The target is a DUF4189 domain-containing protein from Alphaproteobacteria, or possibly one domain of it. Its binding site combines an exposed strand (G85 to S89), a helix carrying M104 and D107, and loops that include P28 to S30 and K58 to P64.

Target sequence: MVLFVLGAGMGAWSQPAPAQQRWAAIDPNSEGSSPVVWGATEEEARQRAVEACKRLSKTCANGPASTNDMKEVFAVMCCTQPRPGCAISAAASRRDALKNVQEMFADAGYKDCSARHYMSAATGKRQ

Starting design, a 65-residue minibinder: MSIEELKEYVYERRRDIEEDVEVDLTEDVRLKVIREGDELNVFVVMRRNGAVMFEDLGPFPVEEN

Modelled complex:
Amino acid sequence: MVLFVLGAGMGAWSQPAPAQQRWAAIDPNSEGSSPVVWGATEEEARQRAVEACKRLSKTCANGPASTNDMKEVFAVMCCTQPRPGCAISAAASRRDALKNVQEMFADAGYKDCSARHYMSAATGKRQ
Amino acid sequence: MSIEELKEYVYERRRDIEEDVEVDLTEDVRLKVIREGDELNVFVVMRRNGAVMFEDLGPFPVEEN
């Protein structure tokens, strides 16, 4: 009987999809407090990001940033002039992620900007 | 349409917005209005090159003071 067990048990050593195929997402809010979450697909990760944000805040954007590269870092920058705004982007390094959001704010004419924090796509930990 | 024109557009219609609104103005720009009692919380979400920017345009009181 054991020799003919063909169930998923014989595939117990079968590796799940590599971690780099997992999606990480975060939905921005006005407080800049939303957590990184994960999903098997981009849509799942994005939906979970919105749900996680709504548990913390009434001001969620419902427009998450996401990445399928677990080596990336999310950077959060907020500005106050001419009006409050925050932006988030993922990239291969803190420098590149911050540059992306700085350029977006500069193009929009925002000033009085500061980096709030960074978060690992793989772990969600602030850095 | 500029952010100032969009802000004015929502302000002019604030009494008619009785429930939350989310509208894609372009492929990369979304207007989000959240009604909470006597206030509208108004946001613009913009995407560019993978970055997401979230701008706070309000709140707007529904009733004039």
């Amino acid at each position: 009987m054991v020799l003919f067990v063909l169930g998923a048990g014989m595939g117990a050593w079968s590796q799940p999809a590599p971690a780099q195929q997992r999606w990480a997402a975060i939905d921005p809010n006005s407080e800049g407090s939303s957590p990184v979450v994960w999903g098997a697909t981009e849509e799942e990760a994005r939906q979970r990001a919105v749900e996680a944000c709504k548990r913390l805040s009434k001001t969620c954007a419902n427009g998450p940033a996401s990445t399928n590269d677990m080596k990336e870092v999310f950077a959060v920058m907020c500005c106050t002039q001419p009006r409050p705004g925050c932006a988030i982007s993922a990239a291969a390094s803190r420098r590149d992620a911050l540059k992306n959001v700085q350029e977006m704010f500069a193009d929009a004419g925002y000033k009085d900007c500061s980096a709030r924090h960074y978060m690992s796509a793989a772990t969600g930990k602030r850095q | 349409m500029s952010i100032e024109e969009l802000k004015e557009y929502v302000y002019e219609r604030r009494r008619d917005i009785e429930e939350d609104v989310e509208v894609d103005l372009t492929e990369d720009v979304r207007l989000k209005v959240i009604r909470e009692g006597d206030e509208l919380n108004v946001f613009v979400v913009m995407r560019r090159n993978g970055a997401v920017m979230f701008e706070d345009l309000g709140p707007f009181p529904v009733e004039e003071n």

The binder's fourth strand pairs with the target through backbone hydrogen bonds. All structures here are computer models, and every effect on binding is predicted from them rather than measured. Each mutant edits the incumbent, the best binder so far, which is retained unless outperformed.

## Mutant 1: K32A and E55N

Binder K32 rests against target C60 and A61, while E55 forms a salt bridge with target R83 and a hydrogen bond with Y110. Shortened to alanine and asparagine, they give a mutant that underperforms badly in silico. No reliable pose emerges. Lost reach may be responsible, at either position or both.

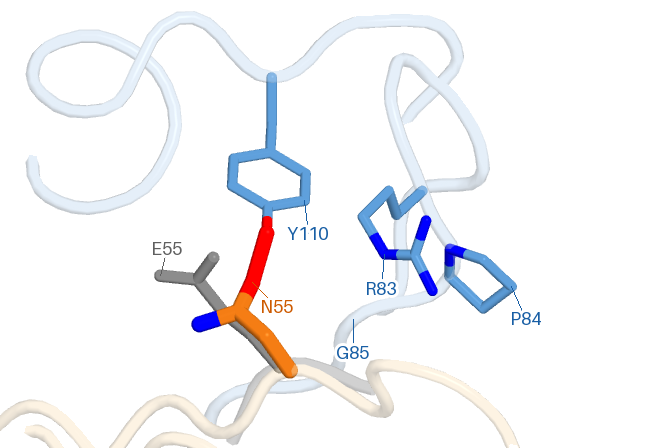
E55N near target R83 and Y110, with the old side chain gray, the new one orange and target residues blue. The close-ups each come from a single predicted structure, whose polar contacts are dashed; the description keeps to bonds found in a majority of the models.

## Mutant 2: M53Y

Tyrosine replaces a methionine nestled among target A87, M104 and F105. The modelled interaction gets much weaker, and the binder cannot be placed with confidence. A rigid ring probably fits poorly where a flexible chain could adapt.

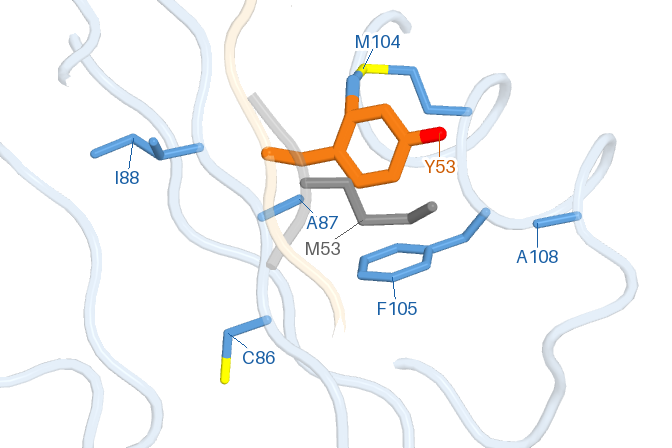
M53Y beside target A87, M104 and F105.

## Mutant 3: R30K and F54I

Binder R30 hydrogen-bonds to the backbone of target N62. F54 touches target N29, S30, T59 and A61 and pairs with the C86 backbone. With lysine and isoleucine substituted, the modelled interaction gets stronger, and both edits are carried forward.

K30 reaches the backbones of both A61 and N62 on the target. I54 keeps the strand pairing and contacts P28, N29 and A61. The extra hydrogen bond or the compact, strand-favoring isoleucine could explain the gain.

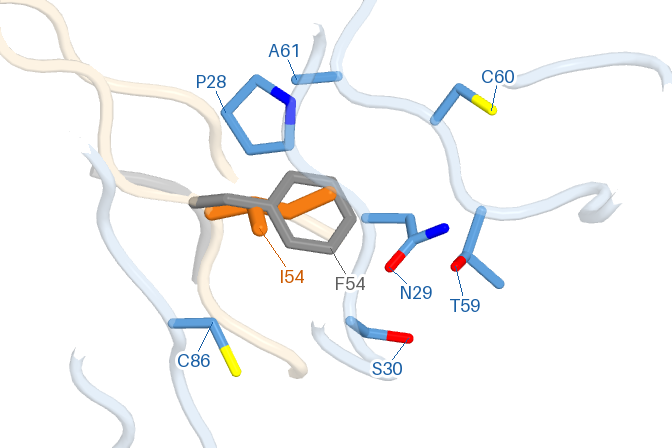
F54I among target P28, N29, A61 and C86.

## Mutant 4: E22D and A51F

E22D shortens a side chain that hydrogen-bonds to target N62, and A51F enlarges one lying against target S89. In silico, the pair falls far behind the incumbent. The pose shifts, neither new residue holds a steady contact, and binder R48 loses target M104 and D107. Aspartate may be too short, or phenylalanine too bulky.

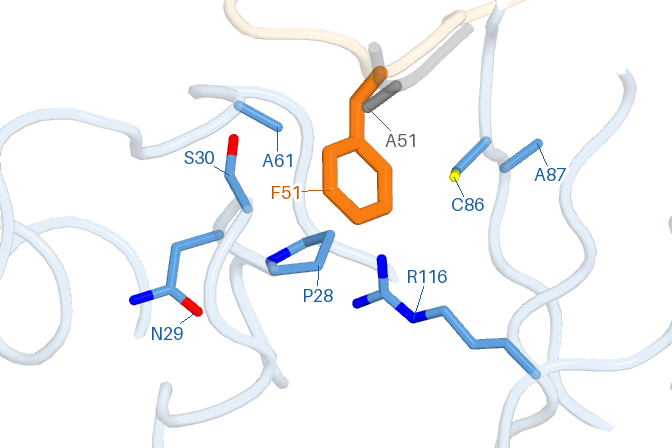
A51F with target P28, N29, C86 and A87, the old binder laid onto the new pose.

## Mutant 5: E22A and A51Q

The same partners of target N62 and S89 now become alanine and glutamine. The modelled interaction weakens sharply, leaving no trustworthy pose. Again, a lost hydrogen bond at position 22 cannot be separated from possible crowding at 51.

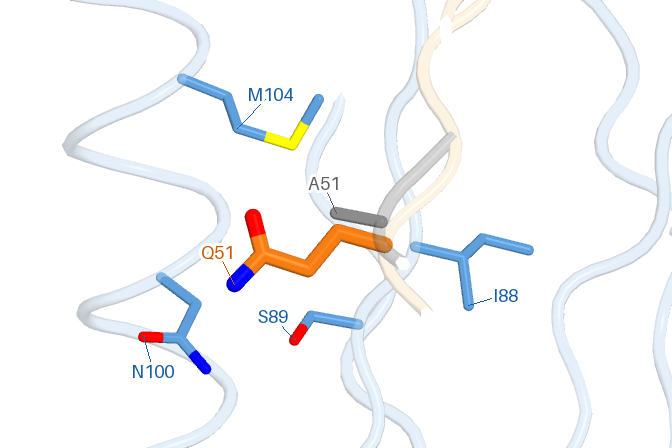
A51Q near target I88, S89 and M104.

## Mutant 6: E55M

Methionine replaces the glutamate that bonds with target R83 and Y110. This mutant outperforms the incumbent in silico and succeeds it. M55 gives up both polar bonds but still lies against Y110, while binder D56 gains contact with R83. An uncharged, greasy chain plausibly suits the aromatic surface better, and the salt bridge from position 55 appears dispensable.

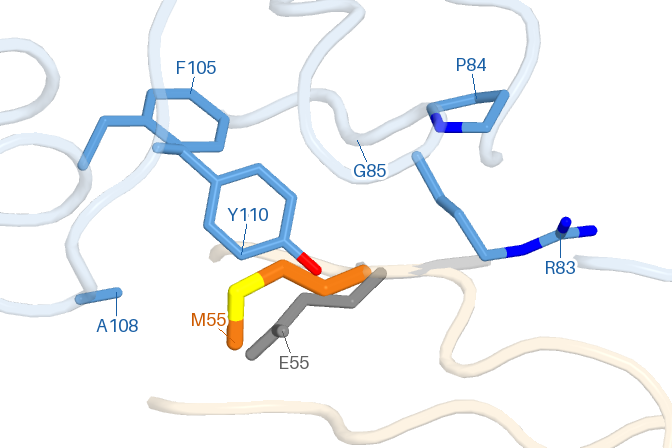
E55M beside target R83, A108 and Y110.

## Mutant 7: M53R

Arginine takes methionine's place against target A87, M104 and F105. The modelled interaction gets weaker. R53 keeps all three contacts and adds a hydrogen bond to the M104 backbone, but this probably does not repay the cost of putting a charge in a hydrophobic patch.

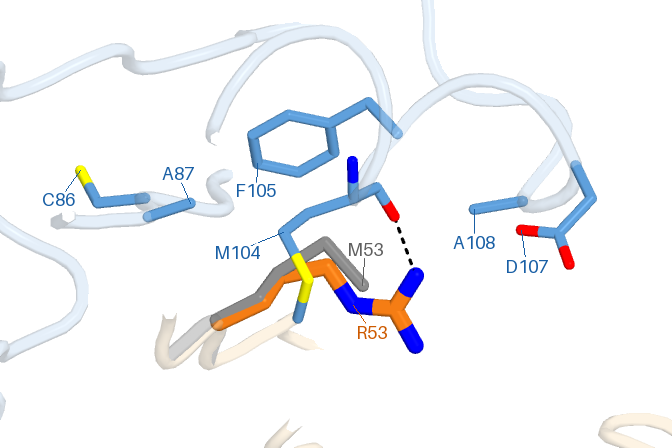
M53R against target A87, M104 and F105.

## Mutant 8: K32Q, M53V and D56Y

Binder K32 contacts target T59 and C60, M53 occupies the hydrophobic patch, and D56 forms a salt bridge with target R83 and a backbone bond with P84. Changing them to glutamine, valine and tyrosine greatly weakens the modelled interaction. No dependable pose results. Valine may underfill the patch, though either lost charge could also matter.

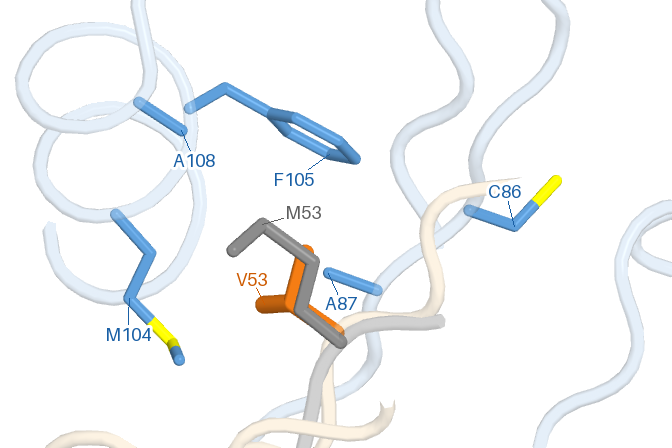
M53V near target A87, M104 and F105, the mutant laid onto the earlier design's pose.

## Mutant 9: T26S, I54P and D56L

T26S alters a residue with no lasting target contact. I54P and D56L alter residues paired with the backbones of target C86 and P84. The mutant underperforms by a wide margin in silico.

Both backbone bonds vanish, as does the salt bridge to target R83, and L56 only grazes target T59. Proline has no amide hydrogen to donate, so disrupted strand pairing is a likely contributor.

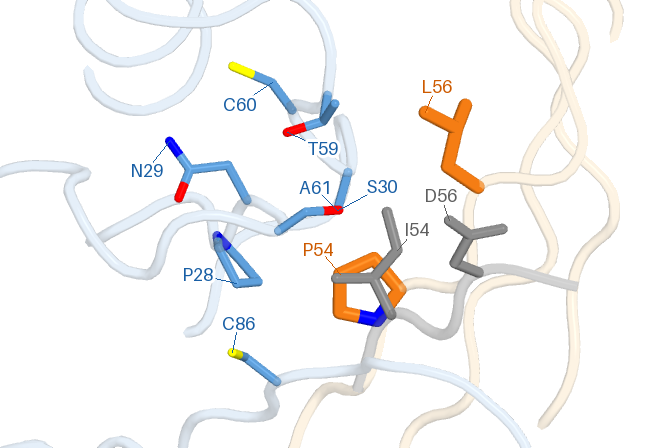
I54P and D56L, with target P28, T59, A61 and C86.

## Mutant 10: I54T and G58Y

Threonine replaces the isoleucine touching target P28, N29 and A61, and tyrosine replaces a glycine that skims target R83. The modelled interaction is far weaker, and its geometry is uncertain. Threonine's hydroxyl may suit this niche poorly, or the added ring may lack room.

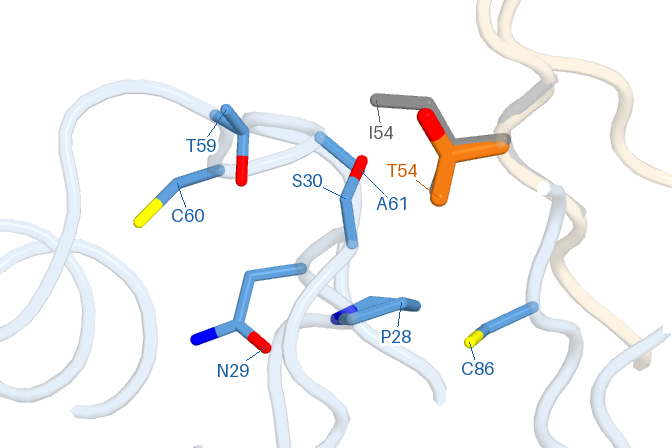
I54T among target P28, N29 and A61.

## Mutant 11: E22Q and I54R

E22Q removes the charge from the partner of target N62, while I54R puts a charge beside target P28, N29 and A61. The result is a large decline in silico.

R54 preserves the strand pairing and hydrogen-bonds to target S30 and the T59 backbone. However, Q22 has no steady partner, and binder K30 loses both its bonds to the target backbone. The new bonds seemingly fail to offset these losses.

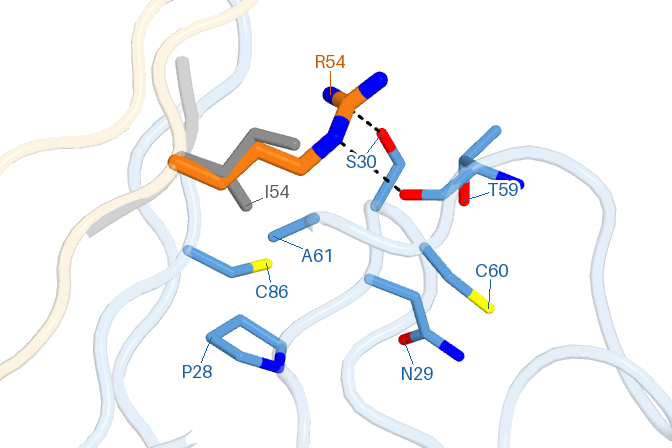
I54R with target N29, S30, T59 and A61.

## Mutant 12: E22F and G58N

Phenylalanine replaces the glutamate bonded to target N62, and asparagine replaces the glycine near target R83. Together they weaken the modelled interaction. F22 lies against target A61 and N62, N58 still hardly reaches R83, and binder K32 no longer packs against target T59 and C60. Ring packing may be a poor substitute for the hydrogen bond.

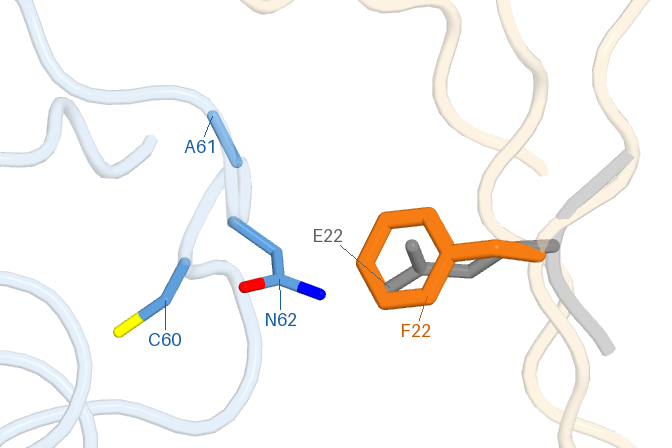
E22F beside target A61 and N62.

## Mutant 13: E36W

Binder E36, which forms a salt bridge with target K58 in the incumbent, becomes tryptophan. The mutant underperforms in silico. The indole only brushes K58, suggesting that a charge pair is traded for bulk that contributes little.

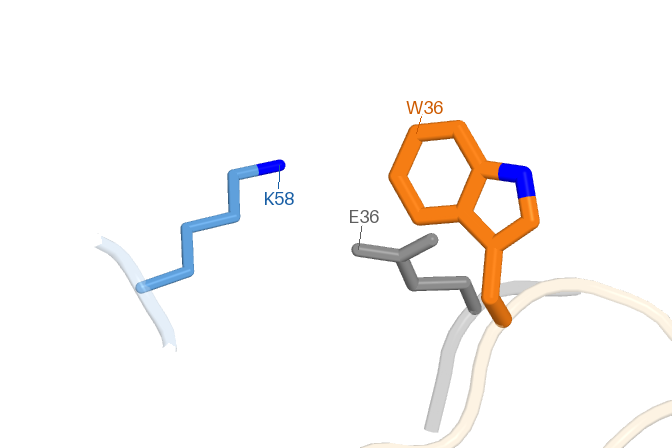
E36W near target K58.

## Mutant 14: K30N and R48Y

K30N changes the lysine bonded to the backbones of target A61 and N62. R48Y changes an arginine that touches target M104, bonds to the E103 backbone and pairs with D107. The modelled interaction gets weaker. N30 has no stable contact, and Y48 keeps only M104. Both positions probably benefit from long, positive side chains.

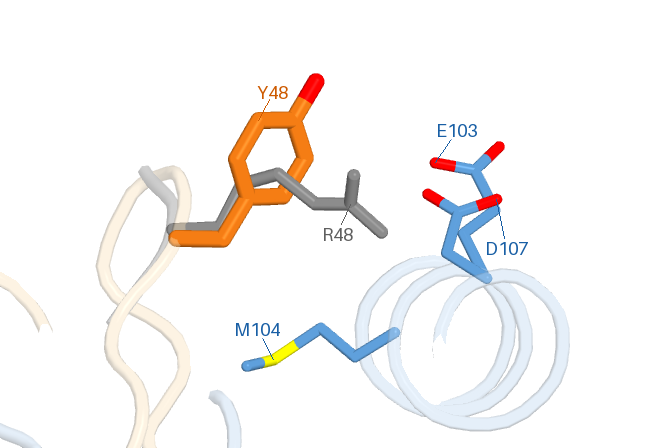
R48Y with target E103, M104 and D107.

## Mutant 15: V33I, I34L and R47F

Binder V33 has no persistent target contact, I34 leans on target K58, and R47 only just reaches target M104. Replacing them with isoleucine, leucine and phenylalanine strengthens the modelled interaction, making this the incumbent.

I33 stays off the interface, L34 retains K58, and F47 settles against target G63, where the absence of a side chain can let a ring approach the backbone. That contact may help, although no edit is tested alone.

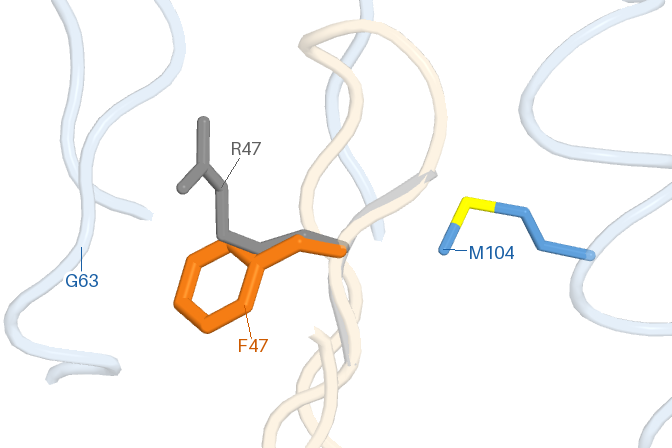
R47F near target G63 and M104.

## Mutant 16: V45P and R48I

Proline replaces a valine touching target A61, and isoleucine replaces the arginine that contacts target M104 and D107. In silico, the mutant underperforms heavily. The A61 and M104 contacts survive, but the D107 salt bridge does not. That loss, strand distortion by proline, or both could be responsible.

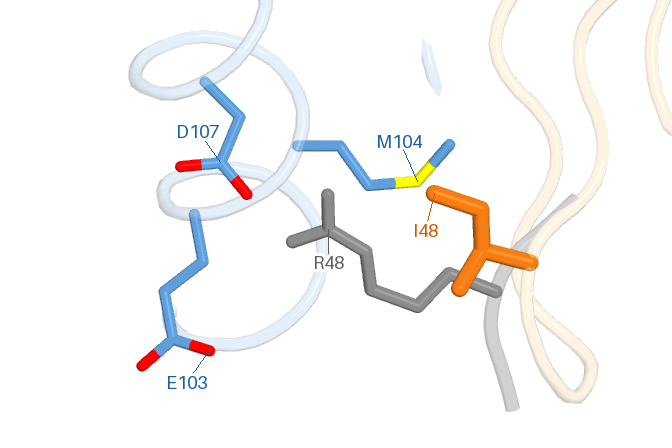
R48I with target M104 and D107.

## The resulting design

Mutant 15 is the best overall, carrying R30K, V33I, I34L, R47F, F54I and E55M. It far outperforms the starting design in silico, with a confidently predicted interface.

Final sequence: MSIEELKEYVYERRRDIEEDVEVDLTEDVKLKILREGDELNVFVVMFRNGAVMIMDLGPFPVEEN

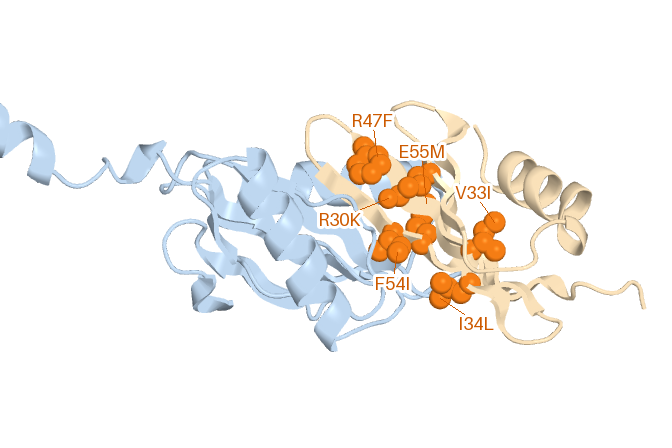
The final complex, with the target pale blue, the binder pale orange and side chains that differ from the start as orange spheres.

The predictions favor an intact fourth strand, with binder positions 52, 54 and 56 bonding to the backbones of target I88, C86 and P84. Hydrophobic side chains line it: flexible methionine at 53 against target A87, M104 and F105, isoleucine at 54 against P28 and A61, and methionine at 55 against A108 and Y110. The evidence is clearest at 53 and 55, where single edits are tested.

Around this core, the models favor binder E22, K30 and K32 for hydrogen bonds to the target's C60 to N62 loop, R48 opposite target D107, D56 opposite target R83, and F47 over target G63. Binder E36 also seems worth keeping, although its salt bridge to target K58 is not evident in the final model.

The predictions argue against tyrosine or arginine at 53 and tryptophan at 36. Less certainly, since these edits come with others, they also disfavor strand prolines, polar residues at 54, bulk at 51, and removing the charge at 22, 30 or 48.